Scientist: The target is a bacterial DUF1272 domain-containing protein, with this sequence: MLDLRPNCECCDRDLPPDAADAYICSFECTFCADCRARLPGERCPNCGGELVRRPIRPAATLAGNPPSAVRIVKPDGCAPLF

The starting nanobody, numbered sequentially rather than by an antibody scheme, is: EVQLVESGGGLVQPGGSLTLSCAASGFTVDYRLIAWYRQAPGKKRELVAYIAFLDRTNYMDSVKGRFTISRDNAKNSVYLQMNSLRAEDTAVYYCAKGGRHFNPRDESAYAYWGQGTLVTVSS

Backbone model:
């Protein structure tokens, strides 16, 4: 099941399940649009893979398929990698 | 070596203001998550505020509107401006930095702590 993480891993911005501007890599690391725009190549800083807009889970299905409550932030942020 | 040194604590009357400083060495404060915690006598240490990447800030409800966290990259320092101080703000204030990716509201996830600076709010 696609993991709907609660926040941007770079800046800690809240990204609720219905956020239109959450971005994910293939391992589901999660970033807001602002932090994505600052990443080199707009690539995931963890795996180097592409970042795509996270699909919105239909509200009717959330009760049986809840989002993640696990909050994770990079303590060093997503510093310019150059 | 990573070090954090707090300063600016002291005695202040209710309604007064203080600015705390957290001077960092061994790393740059730019873009990094730095938190202020406080510990009142006989109480658990509690989160006050943190500043994260892109200068996004978070404040605990009890200090919102009264406290402001900021950073100065040229001085490699983080500040806590405390206004409208109350007796319940009396505590030792600590700045802290995480060591691995973590929940910033989880005290146990912070790897580096300063020695603290005492703030006393009293008539």
């Amino acid at each position: 099941m696609l993991d709907l993480r609660p926040n941007c891993e770079c800046c800690d911005r809240d990204l609720p399940p219905d956020a239109a501007d959450a971005y994910i890599c293939s391992f589901e690391c999660t970033f807001c649009a602002d932090c994505r725009a600052r990443l080199p190549g707009e690539r995931c800083p963890n795996c180097g893979g592409e970042l795509v807009r996270r699909p919105i889970r239909p509200a009717a299905t959330l009760a049986g398929n809840p989002p993640s409550a696990v909050r994770i932030v990079k303590p060093d942020g997503c510093a310019p990698l150059f | 070596e990573v070090q954090l040194v707090e300063s600016g604590g002291g005695l202040v009357q209710p309604g007064g203001s203080l600015t705390l400083s957290c001077a960092a060495s061994g790393f740059t404060v730019d873009y990094r998550l730095i938190a202020w915690y406080r510990q009142a006598p006989g109480k658990k240490r509690e989160l006050v505020a943190y500043i994260a990447f892109l200068d996004r800030t978070n404040y605990m409800d009890s200090v919102k509107g009264r406290f402001t966290i900021s950073r100065d990259n040229a001085k490699n320092s983080v500040y806590l401006q405390m206004n409208s101080l109350r007796a319940e703000d009396t505590a030792v204030y600590y700045c802290a930095k995480g060591g691995r990716h973590f929940n910033p509201r989880d005290e146990s996830a912070y790897a580096y702590w300063g020695q603290g600076t005492l703030v006393t709010v009293s008539s």

Colleague: All structures and binding effects here are model predictions, so experiments might show something different.

Scientist: The first round is Y50R, in the binder's CDR2. Tyr50 lies against target Asp12 and hydrogen-bonds to it. What does arginine do?

Colleague: The predicted effect is negative, so the starting sequence remains the working design, on which each change is made until one improves it. No reliable binding pose emerges, and the new contacts are unknown. A positive charge beside aspartate looks attractive, but it apparently cannot replace the fit of the tyrosine.

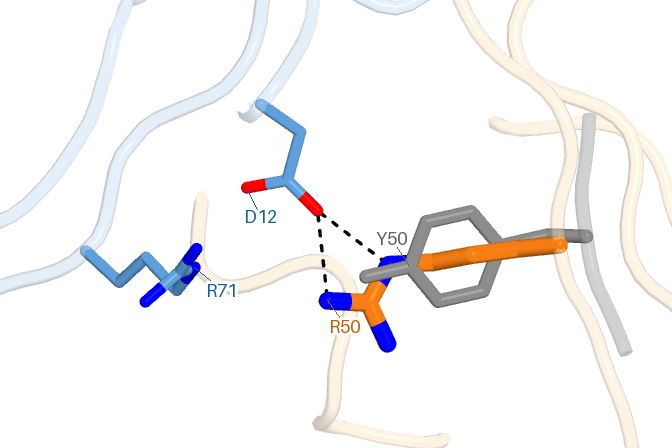
Y50R is shown with the old side chain gray, the new one orange, and target Asp12 and Arg71 blue. Only one of the repeated predictions is pictured each time, with dashes for its possible hydrogen bonds; the text counts only contacts that most of the models share.

Scientist: Binder Phe53, also in CDR2, nestles among target Cys10, Cys11, Cys35, Gly77, Cys78 and Ala79. What about F53N?

Colleague: That variant is predicted to bind far more weakly, and its placement is uncertain. A small polar amide is probably a poor substitute for a hydrophobic ring in this cysteine-rich patch, where distant stretches of the target chain come together.

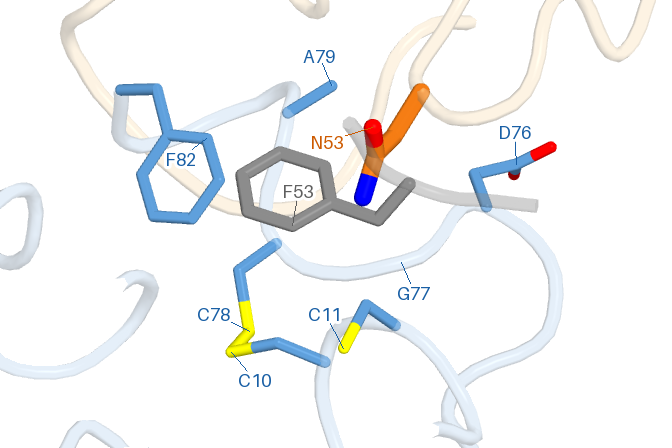
F53N is shown with target residues including Cys10, Cys11 and Cys78.

Scientist: In CDR3, Phe102 touches target Pro75 and makes a backbone-to-backbone hydrogen bond with target Val73. How does F102W fare?

Colleague: The predicted effect is strongly negative, with no dependable pose. The backbone bond needs no particular side chain, so I suspect the larger indole disturbs how the loop sits.

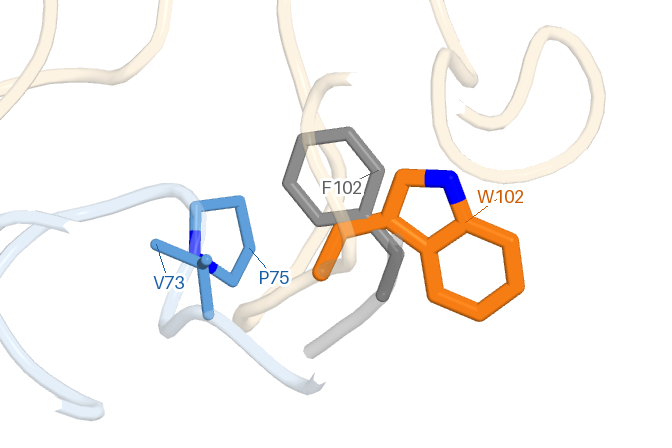
F102W is overlaid on the earlier pose, beside target Val73 and Pro75.

Scientist: Its neighbor in the binder, His101, rests against target Ile72 and Lys74. What happens with H101W?

Colleague: Binding is predicted to be much weaker. The complex is too uncertain to read contacts from, but tryptophan may be too bulky to lie along this target loop.

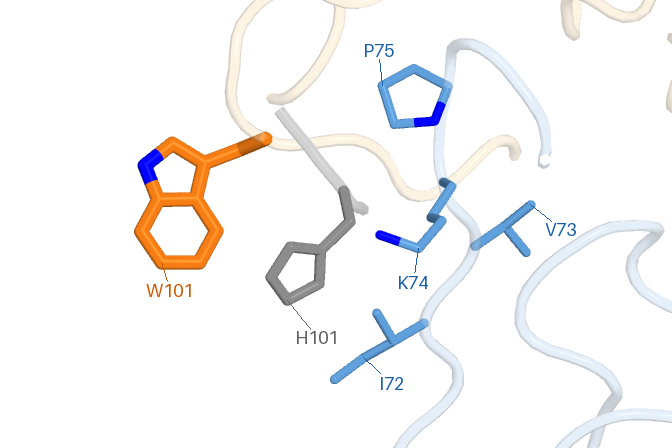
H101W is overlaid on the earlier pose, along target Ile72 to Pro75.

Scientist: Gly98, in CDR3, only grazes target Pro75. And G98W?

Colleague: It has a large negative predicted effect and leaves the pose unresolved. Light contact need not mean spare room: glycine may allow a close approach or a backbone bend that tryptophan prevents.

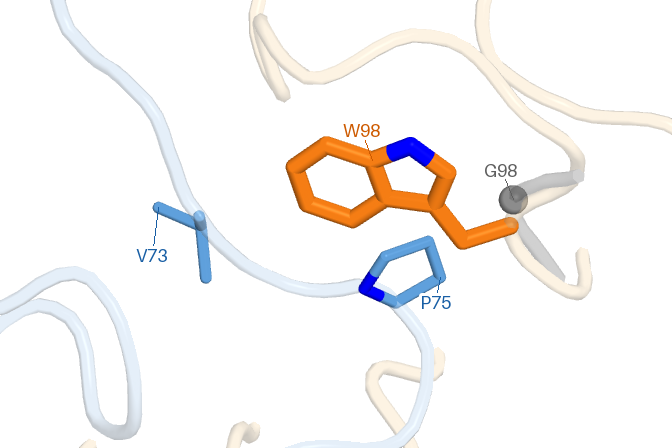
G98W is shown near target Val73 and Pro75.

Scientist: Leu54, in CDR2, leans on the target's helical residues Asp34, Cys35 and Arg38. What does L54F give?

Colleague: Much weaker predicted binding, without a trustworthy pose. Both residues are hydrophobic, so shape is the likely issue, with a rigid ring fitting the helix less well than branched leucine.

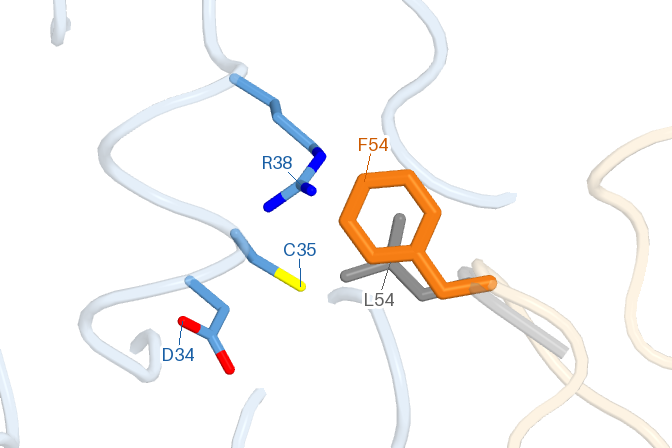
L54F is shown with target Asp34, Cys35 and Arg38.

Scientist: Y50N replaces the binder tyrosine that touches and hydrogen-bonds to target Asp12. How does that round go?

Colleague: The predicted effect is strongly negative, and the binder has no clear placement. Asparagine can form hydrogen bonds, but probably lacks the reach and packing surface of tyrosine.

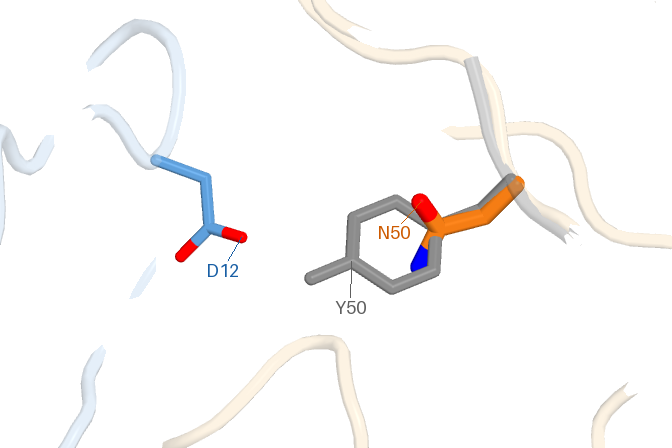
Y50N is overlaid on the earlier pose, beside target Asp12.

Scientist: Tyr31, in CDR1, contacts target Ala79. What follows from Y31F?

Colleague: Predicted binding is essentially unchanged. Phe31 still meets target Ala79, suggesting that the ring provides the contact and the hydroxyl contributes little. The working design keeps tyrosine.

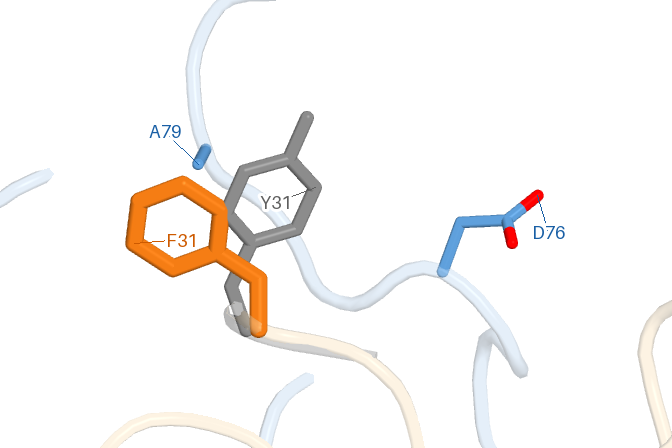
Y31F is shown with target Asp76 and Ala79.

Scientist: F53Y adds a hydroxyl to the binder ring that sits among the target's cysteines. What is the result?

Colleague: The variant is predicted to bind far more weakly. No convincing pose is available, but the hydroxyl may crowd the patch or be buried without a hydrogen-bond partner.

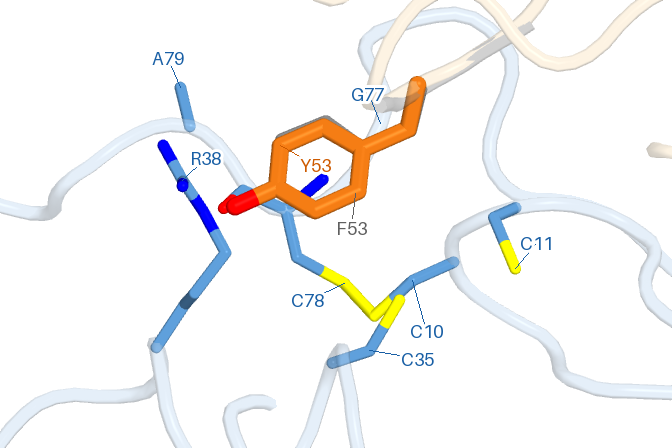
F53Y is overlaid on the earlier pose, with target residues including Cys10, Cys11, Cys35 and Cys78.

Scientist: Leu33, in CDR1, touches target Val73 and Pro75, and its backbone hydrogen-bonds to that of Pro75. What about L33Y?

Colleague: The predicted effect is heavily negative, and the binding geometry is uncertain. The longer aromatic side chain could push the backbones apart and so break their bond.

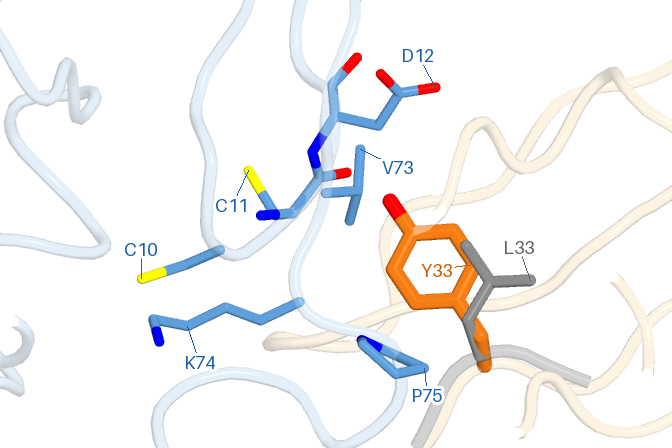
L33Y is shown with target Cys10 to Asp12 and Val73 to Pro75.

Scientist: Arg56, in CDR2, forms a salt bridge with target Asp34 and lies against target Cys11 and the like-charged Arg13. How does R56Y compare?

Colleague: The predicted effect is about neutral, so arginine stays. Tyr56 keeps the packing against target Cys11 and Arg13. Losing the salt bridge may be offset by losing the charge repulsion.

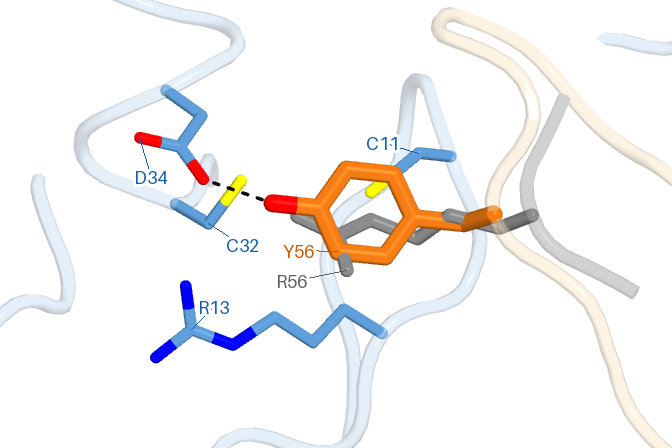
R56Y is shown with target Cys11, Arg13, Cys32 and Asp34.

Scientist: Back at binder Gly98, with its faint contact to target Pro75, what does G98T do?

Colleague: Predicted binding weakens sharply, with no settled pose. Threonine is much smaller than tryptophan, but it branches next to the backbone and may restrict the shape of the loop.

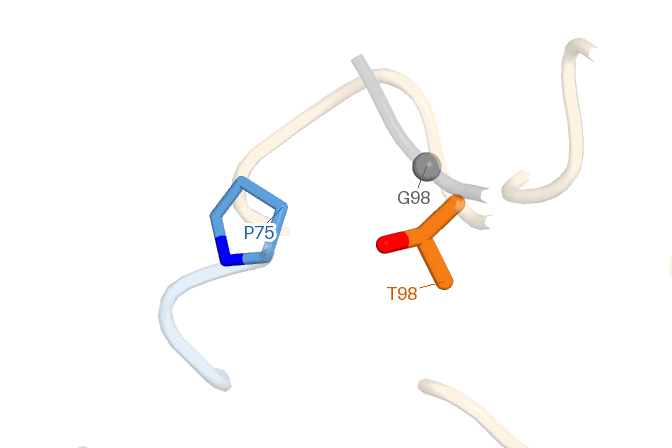
G98T is shown beside target Pro75.

Scientist: And G98A, which adds a methyl group where the binder's glycine brushes target Pro75?

Colleague: The predicted effect is probably negative, though this is less certain. The pose is again unclear. Taken together, the changes here suggest a position best left without a side chain.

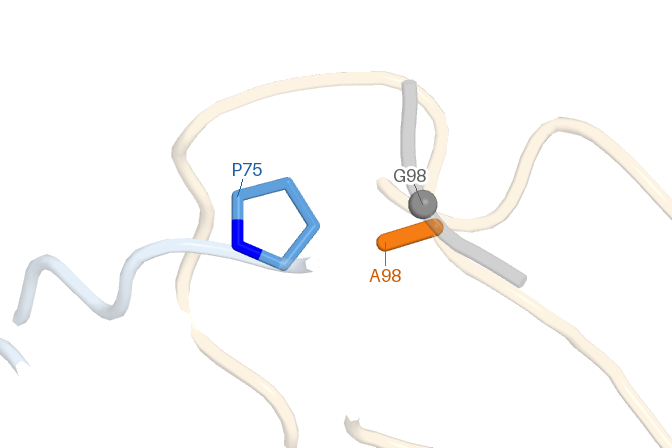
G98A is shown beside target Pro75.

Scientist: R56Q replaces the binder arginine that contacts target Cys11, Arg13 and Asp34. What is predicted?

Colleague: Much weaker binding is expected, with no reliable contacts to inspect. Since uncharged tyrosine is tolerated, charge loss alone is an unlikely explanation. Arginine and tyrosine both offer a broad, flat group at long reach, which glutamine may not match.

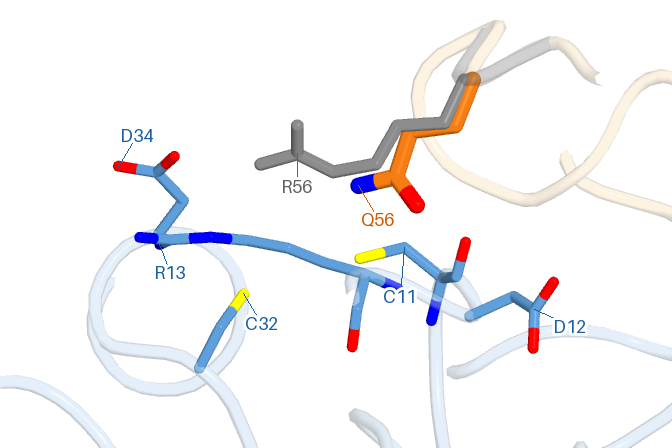
R56Q is overlaid on the earlier pose, with target residues including Cys11, Arg13 and Asp34.

Scientist: F53I puts an aliphatic side chain where binder Phe53 meets the target's cysteines, Gly77 and Ala79. How does it do?

Colleague: It is predicted to bind far more weakly, and where it would sit is unclear. Isoleucine is nonpolar too, so hydrophobicity alone seems insufficient. Together with the asparagine and tyrosine results, this suggests a patch that suits a flat ring of phenylalanine's size with no polar tip.

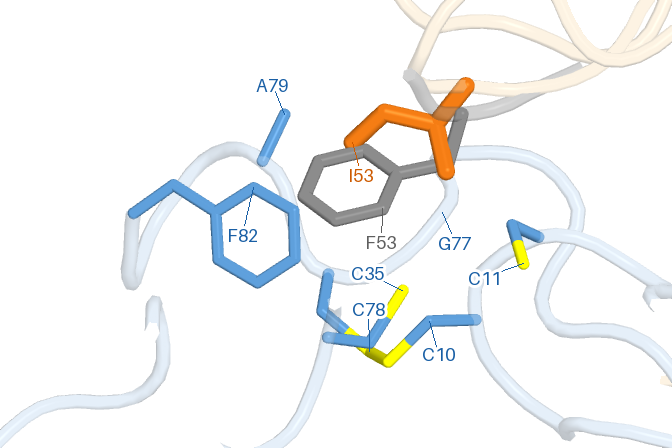
F53I is shown with target residues including Cys10, Cys11, Cys35 and Cys78.

Scientist: Ala109, in CDR3, has no consistent contact with the target. What happens with A109Y?

Colleague: This variant is predicted to bind far more tightly, and it replaces the starting sequence as the working design. Tyr109 hydrogen-bonds to the backbone of target Val73 and rests on target Pro75. Binder Asn103 also gains a backbone-to-backbone bond with target Arg71, while binder Phe102 loses its contact with Pro75. The tyrosine probably spans a gap that alanine cannot, securing CDR3 along the target loop. Aromatic rings often stack well on proline, and the hydroxyl gives an exposed backbone group a partner.

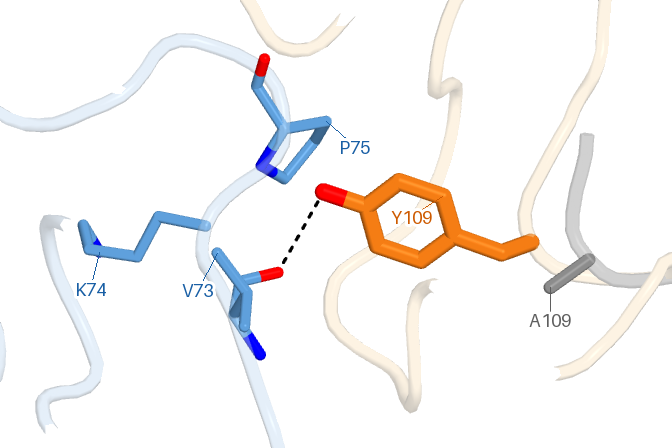
A109Y is shown with target Val73, Lys74 and Pro75.

Scientist: Y50H puts a different ring where binder Tyr50 touches and hydrogen-bonds to target Asp12. How does it compare with the working design?

Colleague: The predicted effect is strongly negative, so tyrosine stays. His50 still hydrogen-bonds to target Asp12 but no longer packs against it. Elsewhere, binder His101 loses a hydrogen bond and packing with target Glu9. A bond to Asp12 is apparently not enough: tyrosine's size and shape may help position the binder in a way that histidine, asparagine and arginine do not.

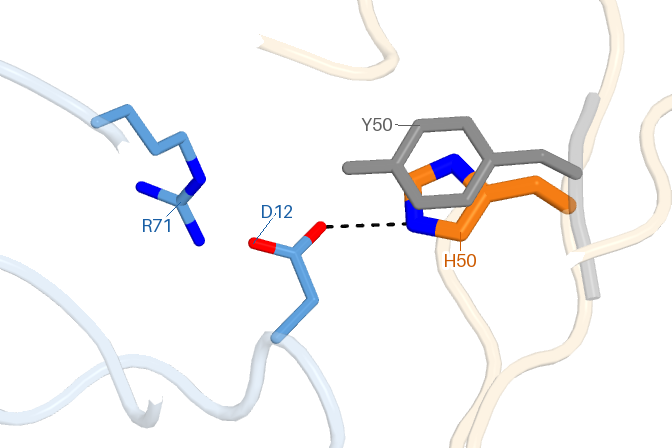
Y50H is shown with target Asp12 and Arg71.

Scientist: In the working design, binder Phe102 now meets the target only through its backbone bond with target Val73. What does F102G give?

Colleague: The predicted effect is positive, and the change is carried forward alongside A109Y. Gly102 keeps the backbone bond and adds nothing new, so the contacts do not explain the gain. With binder Tyr109 resting on target Pro75, the phenylalanine ring may have become surplus bulk, and removing it could let the loop settle. That would also fit the earlier result with the larger tryptophan, although glycine is only assessed with Tyr109 present.

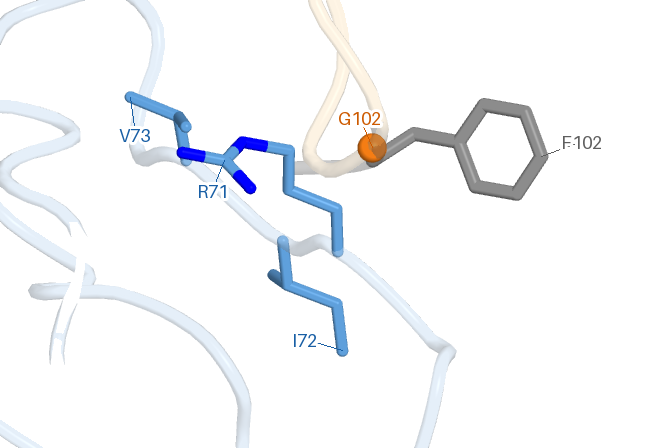
F102G is shown with target Arg71, Ile72 and Val73.

Scientist: With both CDR3 changes in place, binder Phe53 still lies among the target's cysteines, Gly77 and Ala79. What does F53Y do in this background?

Colleague: Once more it is predicted to bind far more weakly, with no credible pose, and the working design keeps phenylalanine. The same outcome in both backgrounds suggests a local problem with the hydroxyl, which the CDR3 changes do not make up for.

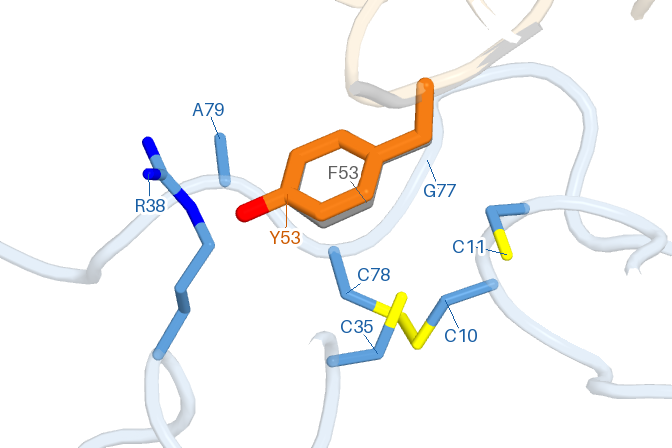
F53Y is overlaid on the earlier pose, with target residues including Cys10, Cys11, Cys35 and Cys78.

Scientist: Which design ranks highest overall?

Colleague: The one carrying A109Y and F102G. It is predicted to bind far more tightly than the start, with moderate confidence in the modelled interface. Its sequence is: EVQLVESGGGLVQPGGSLTLSCAASGFTVDYRLIAWYRQAPGKKRELVAYIAFLDRTNYMDSVKGRFTISRDNAKNSVYLQMNSLRAEDTAVYYCAKGGRHGNPRDESYYAYWGQGTLVTVSS

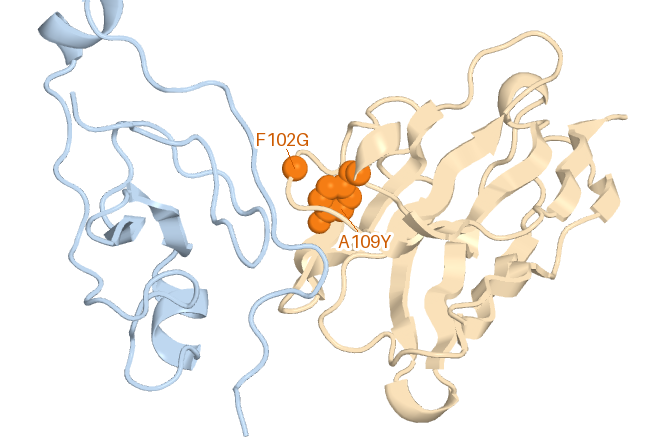
The whole final complex is shown with the target pale blue, the binder pale orange, and the changed positions, F102G and A109Y, as orange spheres.

Scientist: What does this target want from a binder?

Colleague: In CDR2, the predictions favor a close match of shape: phenylalanine at binder position 53 for the cysteine-rich patch, leucine at 54 against the helix, and tyrosine at 50 to both touch and hydrogen-bond target Asp12. Position 56 accepts arginine or tyrosine, apparently needing a long side chain with a flat surface. In CDR1, either tyrosine or phenylalanine serves at 31. Binder Arg32 and Lys97 form salt bridges with target Asp76, though no round tests them.

Along the target loop from Arg71 to Pro75, the predictions favor backbone hydrogen bonds from binder Leu33, Gly102 and Asn103, with a tyrosine at 109 reaching target Val73 and Pro75. They argue against larger aromatic side chains at binder positions 33, 54, 101 and 102, a polar group or a branched aliphatic chain at 53, the replacements tried at 50, glutamine at 56, and probably any side chain at 98.